The target is quinol monooxygenase YgiN from Alphaproteobacteria.

Target sequence: MSHHASIPNIRKIVRIEAKAGLADQMRAALLELERATRPEPGCREFMFFQALDNPGLFLLVEDFANAAALEEHMKLPHTQKFFSLGLAASVKPIDPAWMS

Starting nanobody, numbered sequentially along the chain: EVQLVESGGGLVQAGGSLRLSCAASGFTVSDYMMGWYRQAPGKQRVVVASIFQYGRTYYPDSVKGRFTISRDNAKNTVYLQMNSLKPEDTAVYYCAKIDMTKDLYRVHWGQGTQVTVSS

The predicted pose of the binder on its target:
């Protein structure tokens, strides 16, 4: 039971919307971020999905080993570069209670 | 409580230079990612310079080598030095504080300052 009960990883689904007219730029920027993030030592999953009938809407499925790994990811240059591009209309984690 | 006030915009001839200032209050500029963005008529607001929390900078290719972001922590102010200006640089320029902690993404914008580059 300790193995099952003591998984400390941070798992999130994040909804990301591109600003109007920037879907193609967002897709390219998210691909770059995905490729840069996956090698991070604490990254267990980092994958984007694009809505089929709404090219400006994306989901991120992410899994980091612990809170410190996620905090480091948020400080890394590739993450800060992505946010500096200003392509997002919104970036919002999905409430786990809504999904349960 | 977070406030960003841009100044230093104006009319300048192509090839000229201009320095924009962003006076910040309600937070310490060195603790956050700060950036300069511009919006031309009919276009989206796009980044032209960023200074990251730990001092690394980013510039898109369209302005790299011509624009320099810096900050003066004593004055809690961020600057954009714009050299070799082109008519294509004409836009409203906005200072931004980018807050991107683990569960929060929020951008605080200034009111903007107009830069017009005549040929």
């Amino acid at each position: 039971m300790s193995h099952h009960a003591s998984i400390p990883n941070i798992r999130k689904i994040v909804r990301i919307e591109a600003k109007a007219g920037l879907a193609d730029q967002m897709r390219a920027a998210l691909l770059e971020l995905e490729r840069a993030t996956r090698p991070e030592p604490g990254c267990r999953e980092f994958m984007f999905f694009q809505a089929l009938d709404n090219p400006g809407l994306f989901l991120l499925v992410e899994d980091f080993a612990n809170a410190a790994a996620l905090e480091e990811h948020m400080k890394l240059p590739h993450t800060q570069k992505f946010f500096s591009l200003g392509l997002a209309a919104s970036v919002k984690p999905i409430d786990p209670a809504w999904m349960s | 409580e977070v406030q960003l006030v841009e100044s230093g915009g104006g009319l300048v001839q192509a090839g000229g230079s201009l320095r924009l200032s962003c006076a910040a209050s309600g937070f310490t500029v060195s603790d956050y990612m700060m950036g300069w963005y511009r919006q031309a008529p009919g276009k989206q607001r796009v980044v032209v310079a960023s200074i990251f929390q730990y001092g690394r900078t980013y510039y898109p290719d369209s302005v790299k080598g011509r624009f320099t972001i810096s900050r003066d922590n004593a004055k809690n102010t961020v600057y954009l030095q714009m050299n070799s200006l082109k008519p294509e640089d004409t836009a409203v320029y906005y200072c931004a504080k980018i807050d991107m902690t683990k569960d929060l993404y929020r951008v605080h914008w200034g009111q903007g300052t107009q830069v017009t580059v005549s040929s």

Nothing here is measured in a lab: every structure and every effect on binding is a model's prediction.

## Round 1: S50M

The short version for S50M: likely worse binding. The binder's S50, in CDR2, only grazes target S84, and with methionine there the model finds no reliable pose. The longer side chain may lack room. The starting sequence remains the working design.

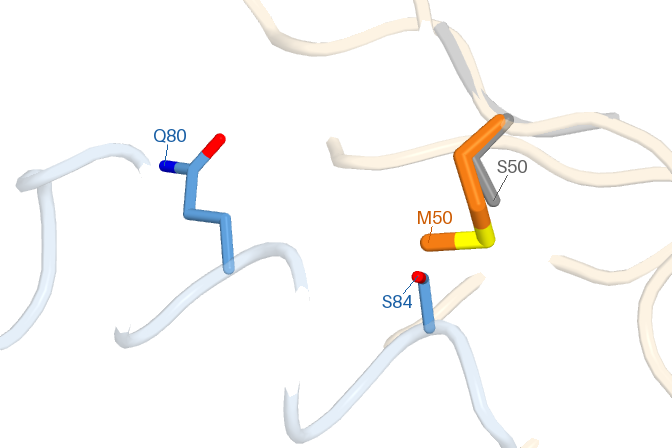
S50M laid onto the earlier pose, with the old side chain gray, the new one orange and target Q80 and S84 blue. These views use one predicted model apiece and draw its polar contacts as dashes; the text goes by what most predictions agree on, which may be fewer bonds.

## Round 2: Q53I and M100V

With Q53I and M100V together, interaction with the target is predicted to be strongly favoured. In CDR2, I53 keeps the backbone hydrogen bond to target Q80. In CDR3, V100 still meets target M74 and F83 but gives up methionine's contact with Q80. A compact hydrophobic group plausibly suits that greasy patch, though neither swap can take the credit alone. Both carry forward.

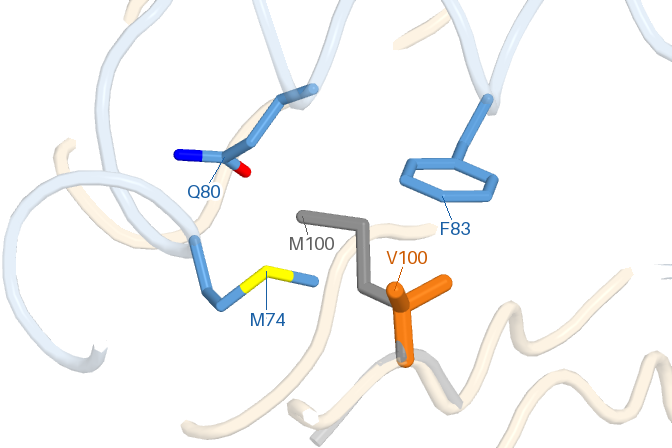
M100V with target M74, Q80 and F83.

## Round 3: M33L

M33L has higher predicted affinity than the working design. This CDR1 position already rests against target Q80 and S84, and leucine adds F83. Its branched shape may fit the target's aromatic ring more snugly. The swap is kept.

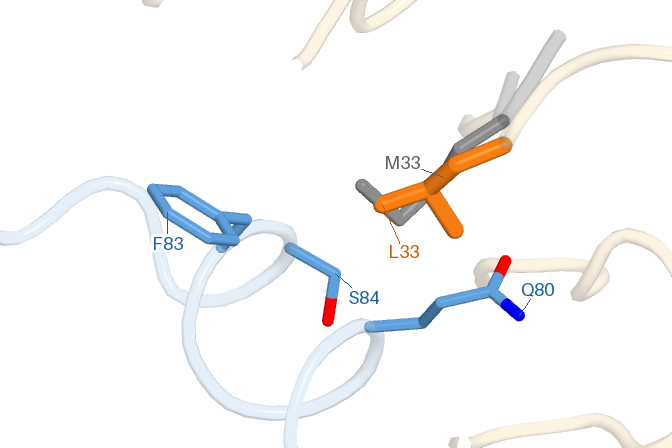
M33L with target Q80, F83 and S84.

## Round 4: F52N

If F52N is made, the nanobody is expected to bind far worse. The F52 ring in CDR2 lies across P77, Q80 and K81 on a target helix. Asparagine reaches only Q80, and binder R56 loses P77 too. A small polar group seems a poor substitute for that broad nonpolar face, so F52 stays.

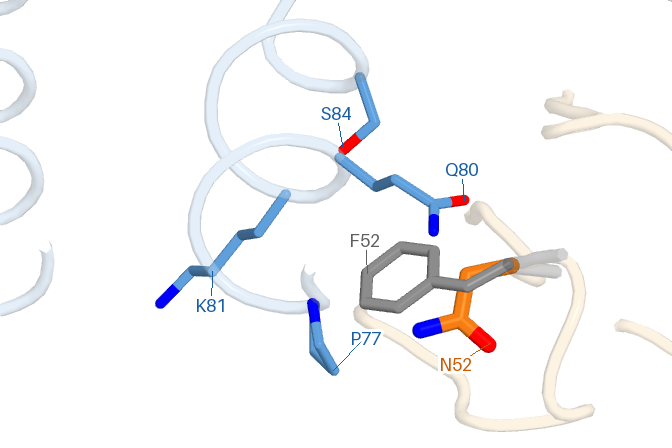
F52N with target P77, Q80, K81 and S84.

## Round 5: F52Y

Next comes F52Y, and predicted binding worsens sharply. Tyrosine keeps the contacts with target P77, Q80 and K81 and even adds a hydrogen bond to the K81 backbone. The contacts don't explain the drop, although taking a hydroxyl out of water can cost more than a new bond repays. The swap is dropped.

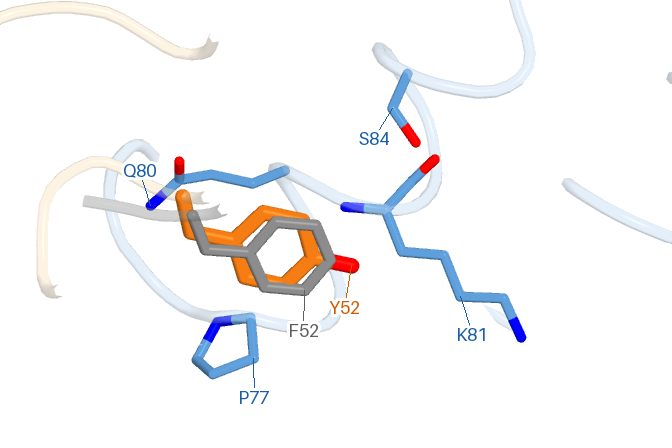
F52Y with target P77, Q80, K81 and S84.

## Round 6: R56D

For R56D, the computed verdict is stabilizing for binding. Both side chains touch target P77 from CDR2, and the binder's Y54 now gains contact with target E72. Charge may help as well, since aspartate should suit a stretch carrying target K75 and K81 better than arginine does. D56 joins the working design.

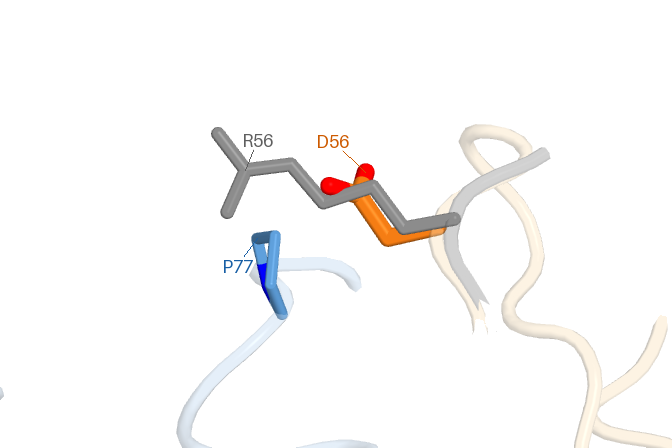
R56D with target P77.

## Round 7: F52W

In short, F52W likely means far worse binding. Tryptophan still covers target P77, Q80 and K81, but binder Y54 loses target E72 and binder D56 loses target P77. The larger ring may push the rest of CDR2 out of place. The working design is unchanged.

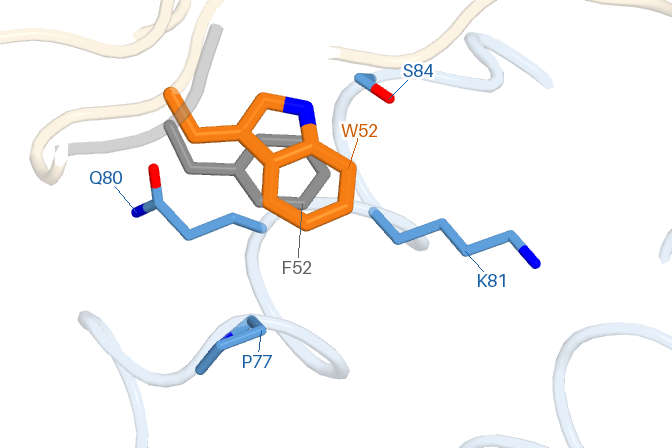
F52W with target P77, Q80, K81 and S84.

## Round 8: F52Y and K102P

Under F52Y plus K102P, the modelled interaction is largely unaffected. Y52 touches the same target residues as phenylalanine. In CDR3, P102 retains the backbone hydrogen bond to target K12 and adds contacts with target L70 and M74. Since F52Y fares badly in round 5, proline may be offsetting a penalty, but K102P is not tested alone. Neither swap is kept.

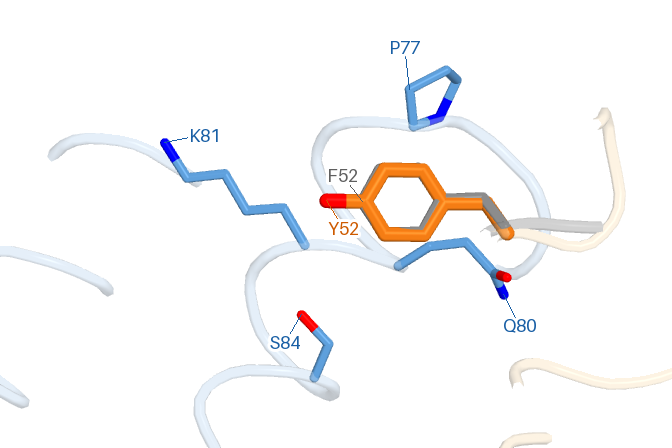
The F52Y swap of this pair, with target P77, Q80, K81 and S84.

## Round 9: D56E

Against the working design, D56E has similar predicted affinity. Glutamate meets target P77 just as aspartate does. Both acids faring alike, with arginine behind, suggests that charge matters more here than exact length. D56 stays.

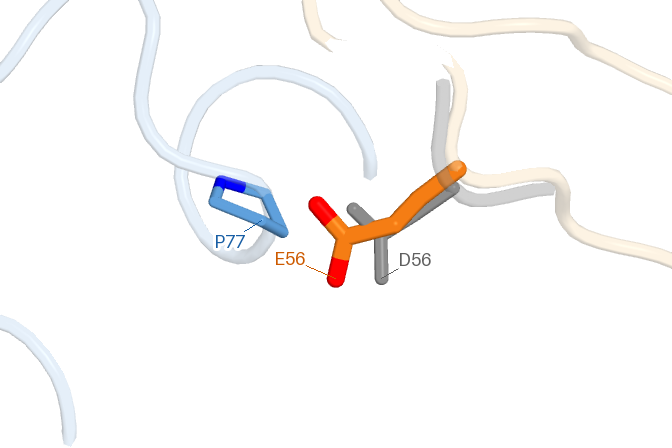
D56E with target P77.

## Round 10: I53N and Y54D

Make I53N and Y54D, and the nanobody is predicted to bind much worse. N53 preserves both the backbone hydrogen bond and the contact with target Q80. D54, however, only brushes target P77, giving up tyrosine's hydrogen bond to target E72 and its contacts with E72 and K75. Binder D56 also loses P77.

A short acid seems a poor partner for the acidic E72, though the two swaps' effects can't be separated. Both are discarded.

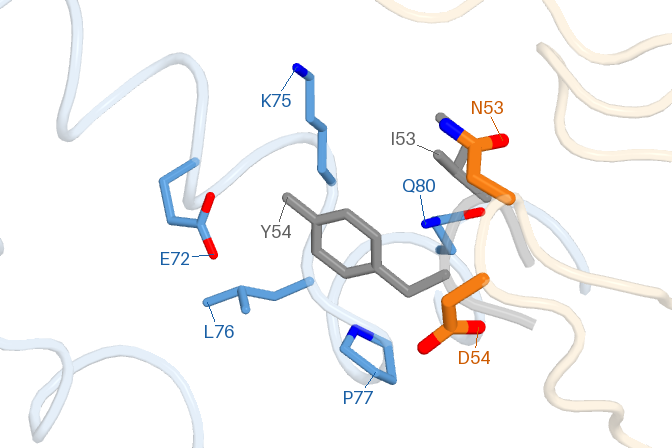
I53N and Y54D with target E72, K75, L76, P77 and Q80.

## Round 11: S50Q

The swap here is S50Q, and computed binding worsens greatly. In the working design, S50 hydrogen-bonds to target S84, while the glutamine variant yields no trustworthy pose. Polar glutamine and nonpolar methionine both lose to serine, which points to size as the problem. S50 remains.

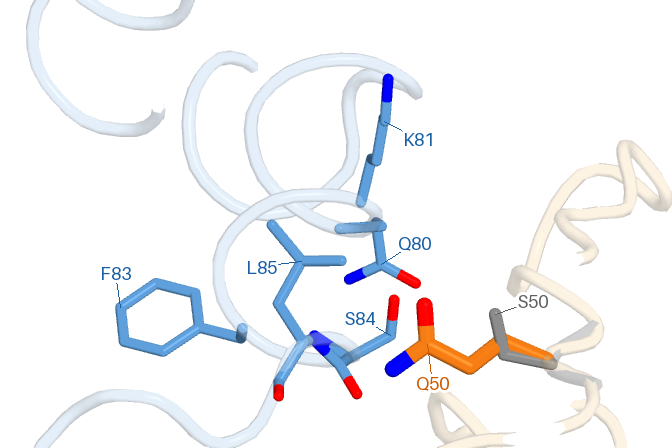
S50Q laid onto the earlier pose, with target Q80, K81, F83, S84 and L85.

## Round 12: F52L and Y54F

The predicted verdict on F52L with Y54F is strongly destabilizing for binding. L52 loses target P77. F54, lacking tyrosine's hydroxyl, has no hydrogen bond to target E72 and trades E72 and K75 for P77.

The changes spread. Binder L33 loses target Q80, binder Y37 loses its bond to the target S84 backbone, and binder V47 shifts from target L85 to G86. New hydrogen bonds from binder R45 and S50 to target K19 and S84, respectively, apparently don't compensate. The pair is set aside.

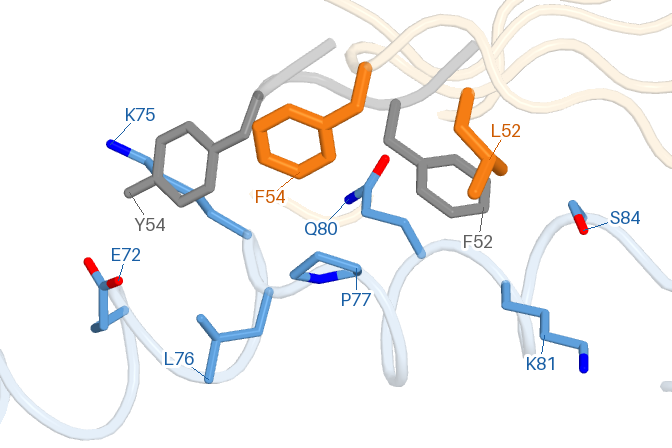
F52L and Y54F with target E72, K75, L76, P77, Q80, K81 and S84.

## Round 13: F52L

The short version for F52L alone: likely far worse binding. Leucine again holds target Q80 and K81 but misses P77, and much the same rearrangement follows at binder L33, Y37, R45, V47 and S50. F52L thus causes a large predicted loss without Y54F, suggesting that this site needs the ring's shape as well as its hydrophobicity. F52 stays.

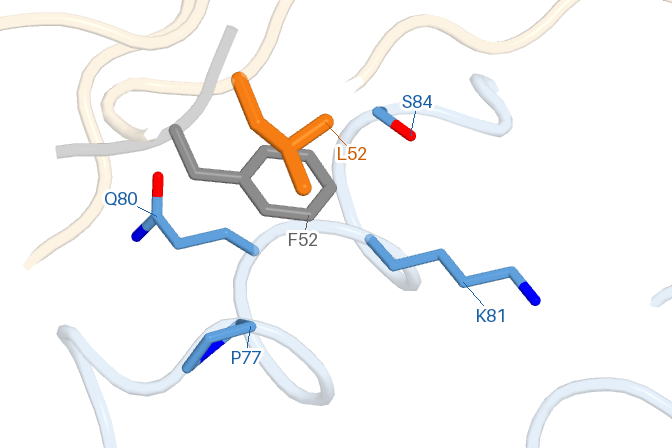
F52L with target P77, Q80, K81 and S84.

## Round 14: K102Y

With K102Y, interaction with the target is expected to stay about the same. The hydrogen bond to target K12 uses the binder's backbone and survives the swap. Tyrosine adds a contact with target L70, to no apparent benefit. The working design keeps K102.

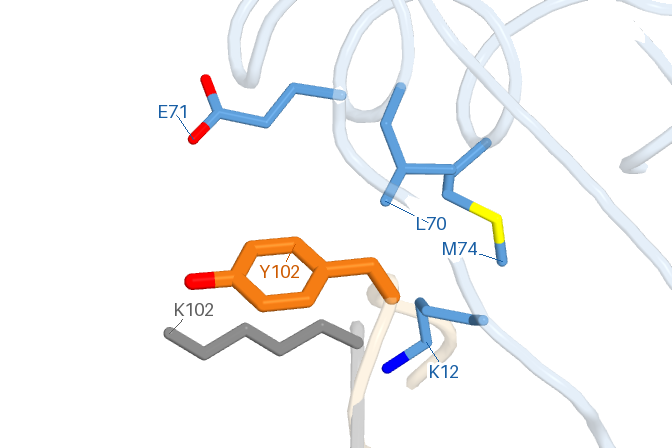
K102Y with target K12, L70, E71 and M74.

## Round 15: L33V and Y105L

L33V with Y105L gives lower predicted affinity than the working design. The shorter V33 keeps target Q80 but loses F83 and S84. In CDR3, L105 also loses target F83, while staying against target V91 and adding a backbone-to-backbone hydrogen bond to it.

Elsewhere, binder D103 gains target V14 and P93 but sits near the like-charged target E62, and binder Y54 and D56 lose target E72 and P77, respectively. Uncovering F83 is one plausible cost among several. Neither swap carries forward.

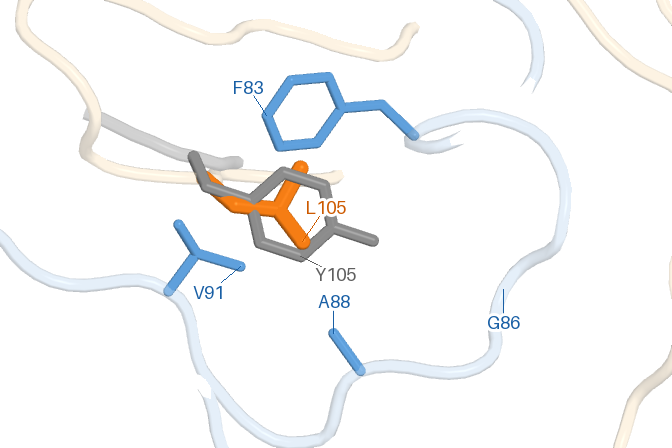
Y105L with target F83, G86, A88 and V91.

## Round 16: F52N

If F52N is made with D56 now in place, the nanobody is predicted to bind far worse. As in round 4, asparagine touches only target Q80. Binder Y54 trades its hold on target E72 and K75 for contact with P77 and a bond to the K75 backbone, while binder I53 picks up K75. This reshuffle doesn't appear to replace the ring, and the swap is rejected.

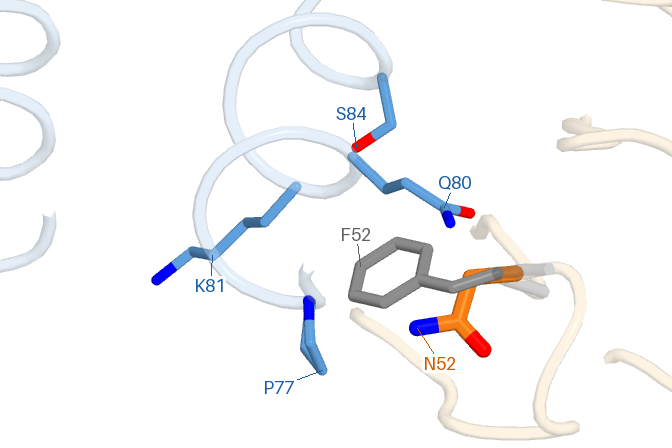
F52N with target P77, Q80, K81 and S84.

## Round 17: F52T and Y58R

For F52T with Y58R, the modelled verdict is highly destabilizing for binding. T52 keeps only target Q80. R58, also in CDR2, retains target K81 and L85 and hydrogen-bonds to target S84, but it puts a positive charge beside K81. Binder L33, Y37, R45, V47 and S50 shift as in round 12. The missing ring and charge repulsion may both contribute, and neither swap is kept.

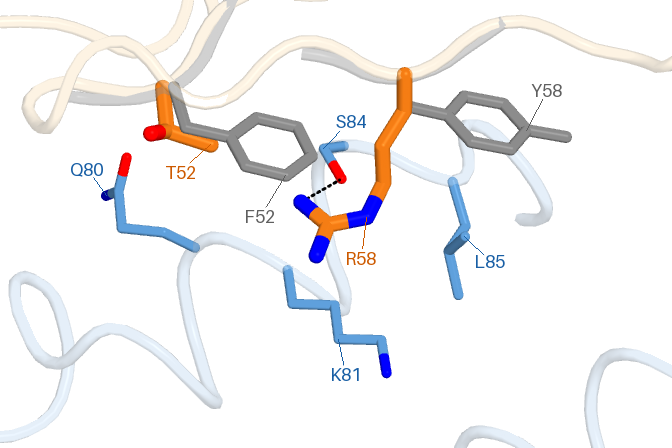
Y58R and F52T, with the old binder laid onto the new pose beside target Q80, K81, S84 and L85.

## What the predictions favour

The best design carries M33L, Q53I, R56D and M100V. It is predicted to bind far better than the start, with a confidently modelled interface.

Final sequence: EVQLVESGGGLVQAGGSLRLSCAASGFTVSDYLMGWYRQAPGKQRVVVASIFIYGDTYYPDSVKGRFTISRDNAKNTVYLQMNSLKPEDTAVYYCAKIDVTKDLYRVHWGQGTQVTVSS

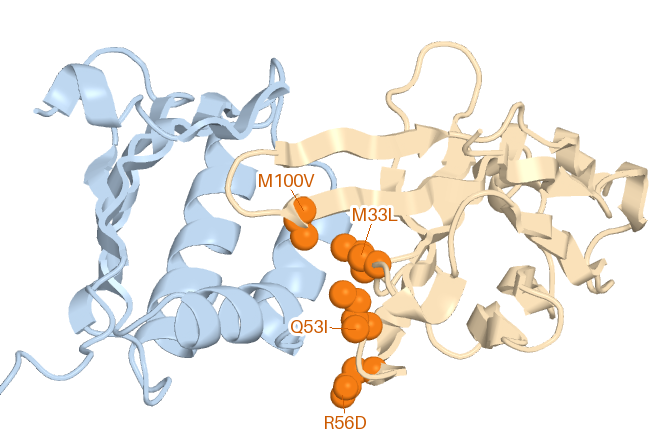
The final complex, with the target pale blue, the binder pale orange and side chains that differ from the start as orange spheres.

The modelled interface centres on the target's helical surface from P77 to L85. Over target P77, Q80 and K81, the predictions favour phenylalanine at binder position 52, where every lone replacement tried does far worse. Around target F83 they favour hydrophobic cover from binder L33, V100 and Y105, with V100's benefit seen only together with I53.

Polar contacts surround that core. Binder Y37 and the small S50 hydrogen-bond to target S84, binder Y54 bonds to target E72, and binder D103 forms a salt bridge with target K12. Binder position 56 does well with either acid, and position 102, which bonds through its backbone, looks tolerant.

The predictions argue against bulk at binder position 50, arginine at 56 and any change to F52. Less certainly, because the evidence comes from paired swaps, they also discourage shrinking L33 or Y105, putting an acid at 54, or placing a positive charge at 58 beside the target's K81.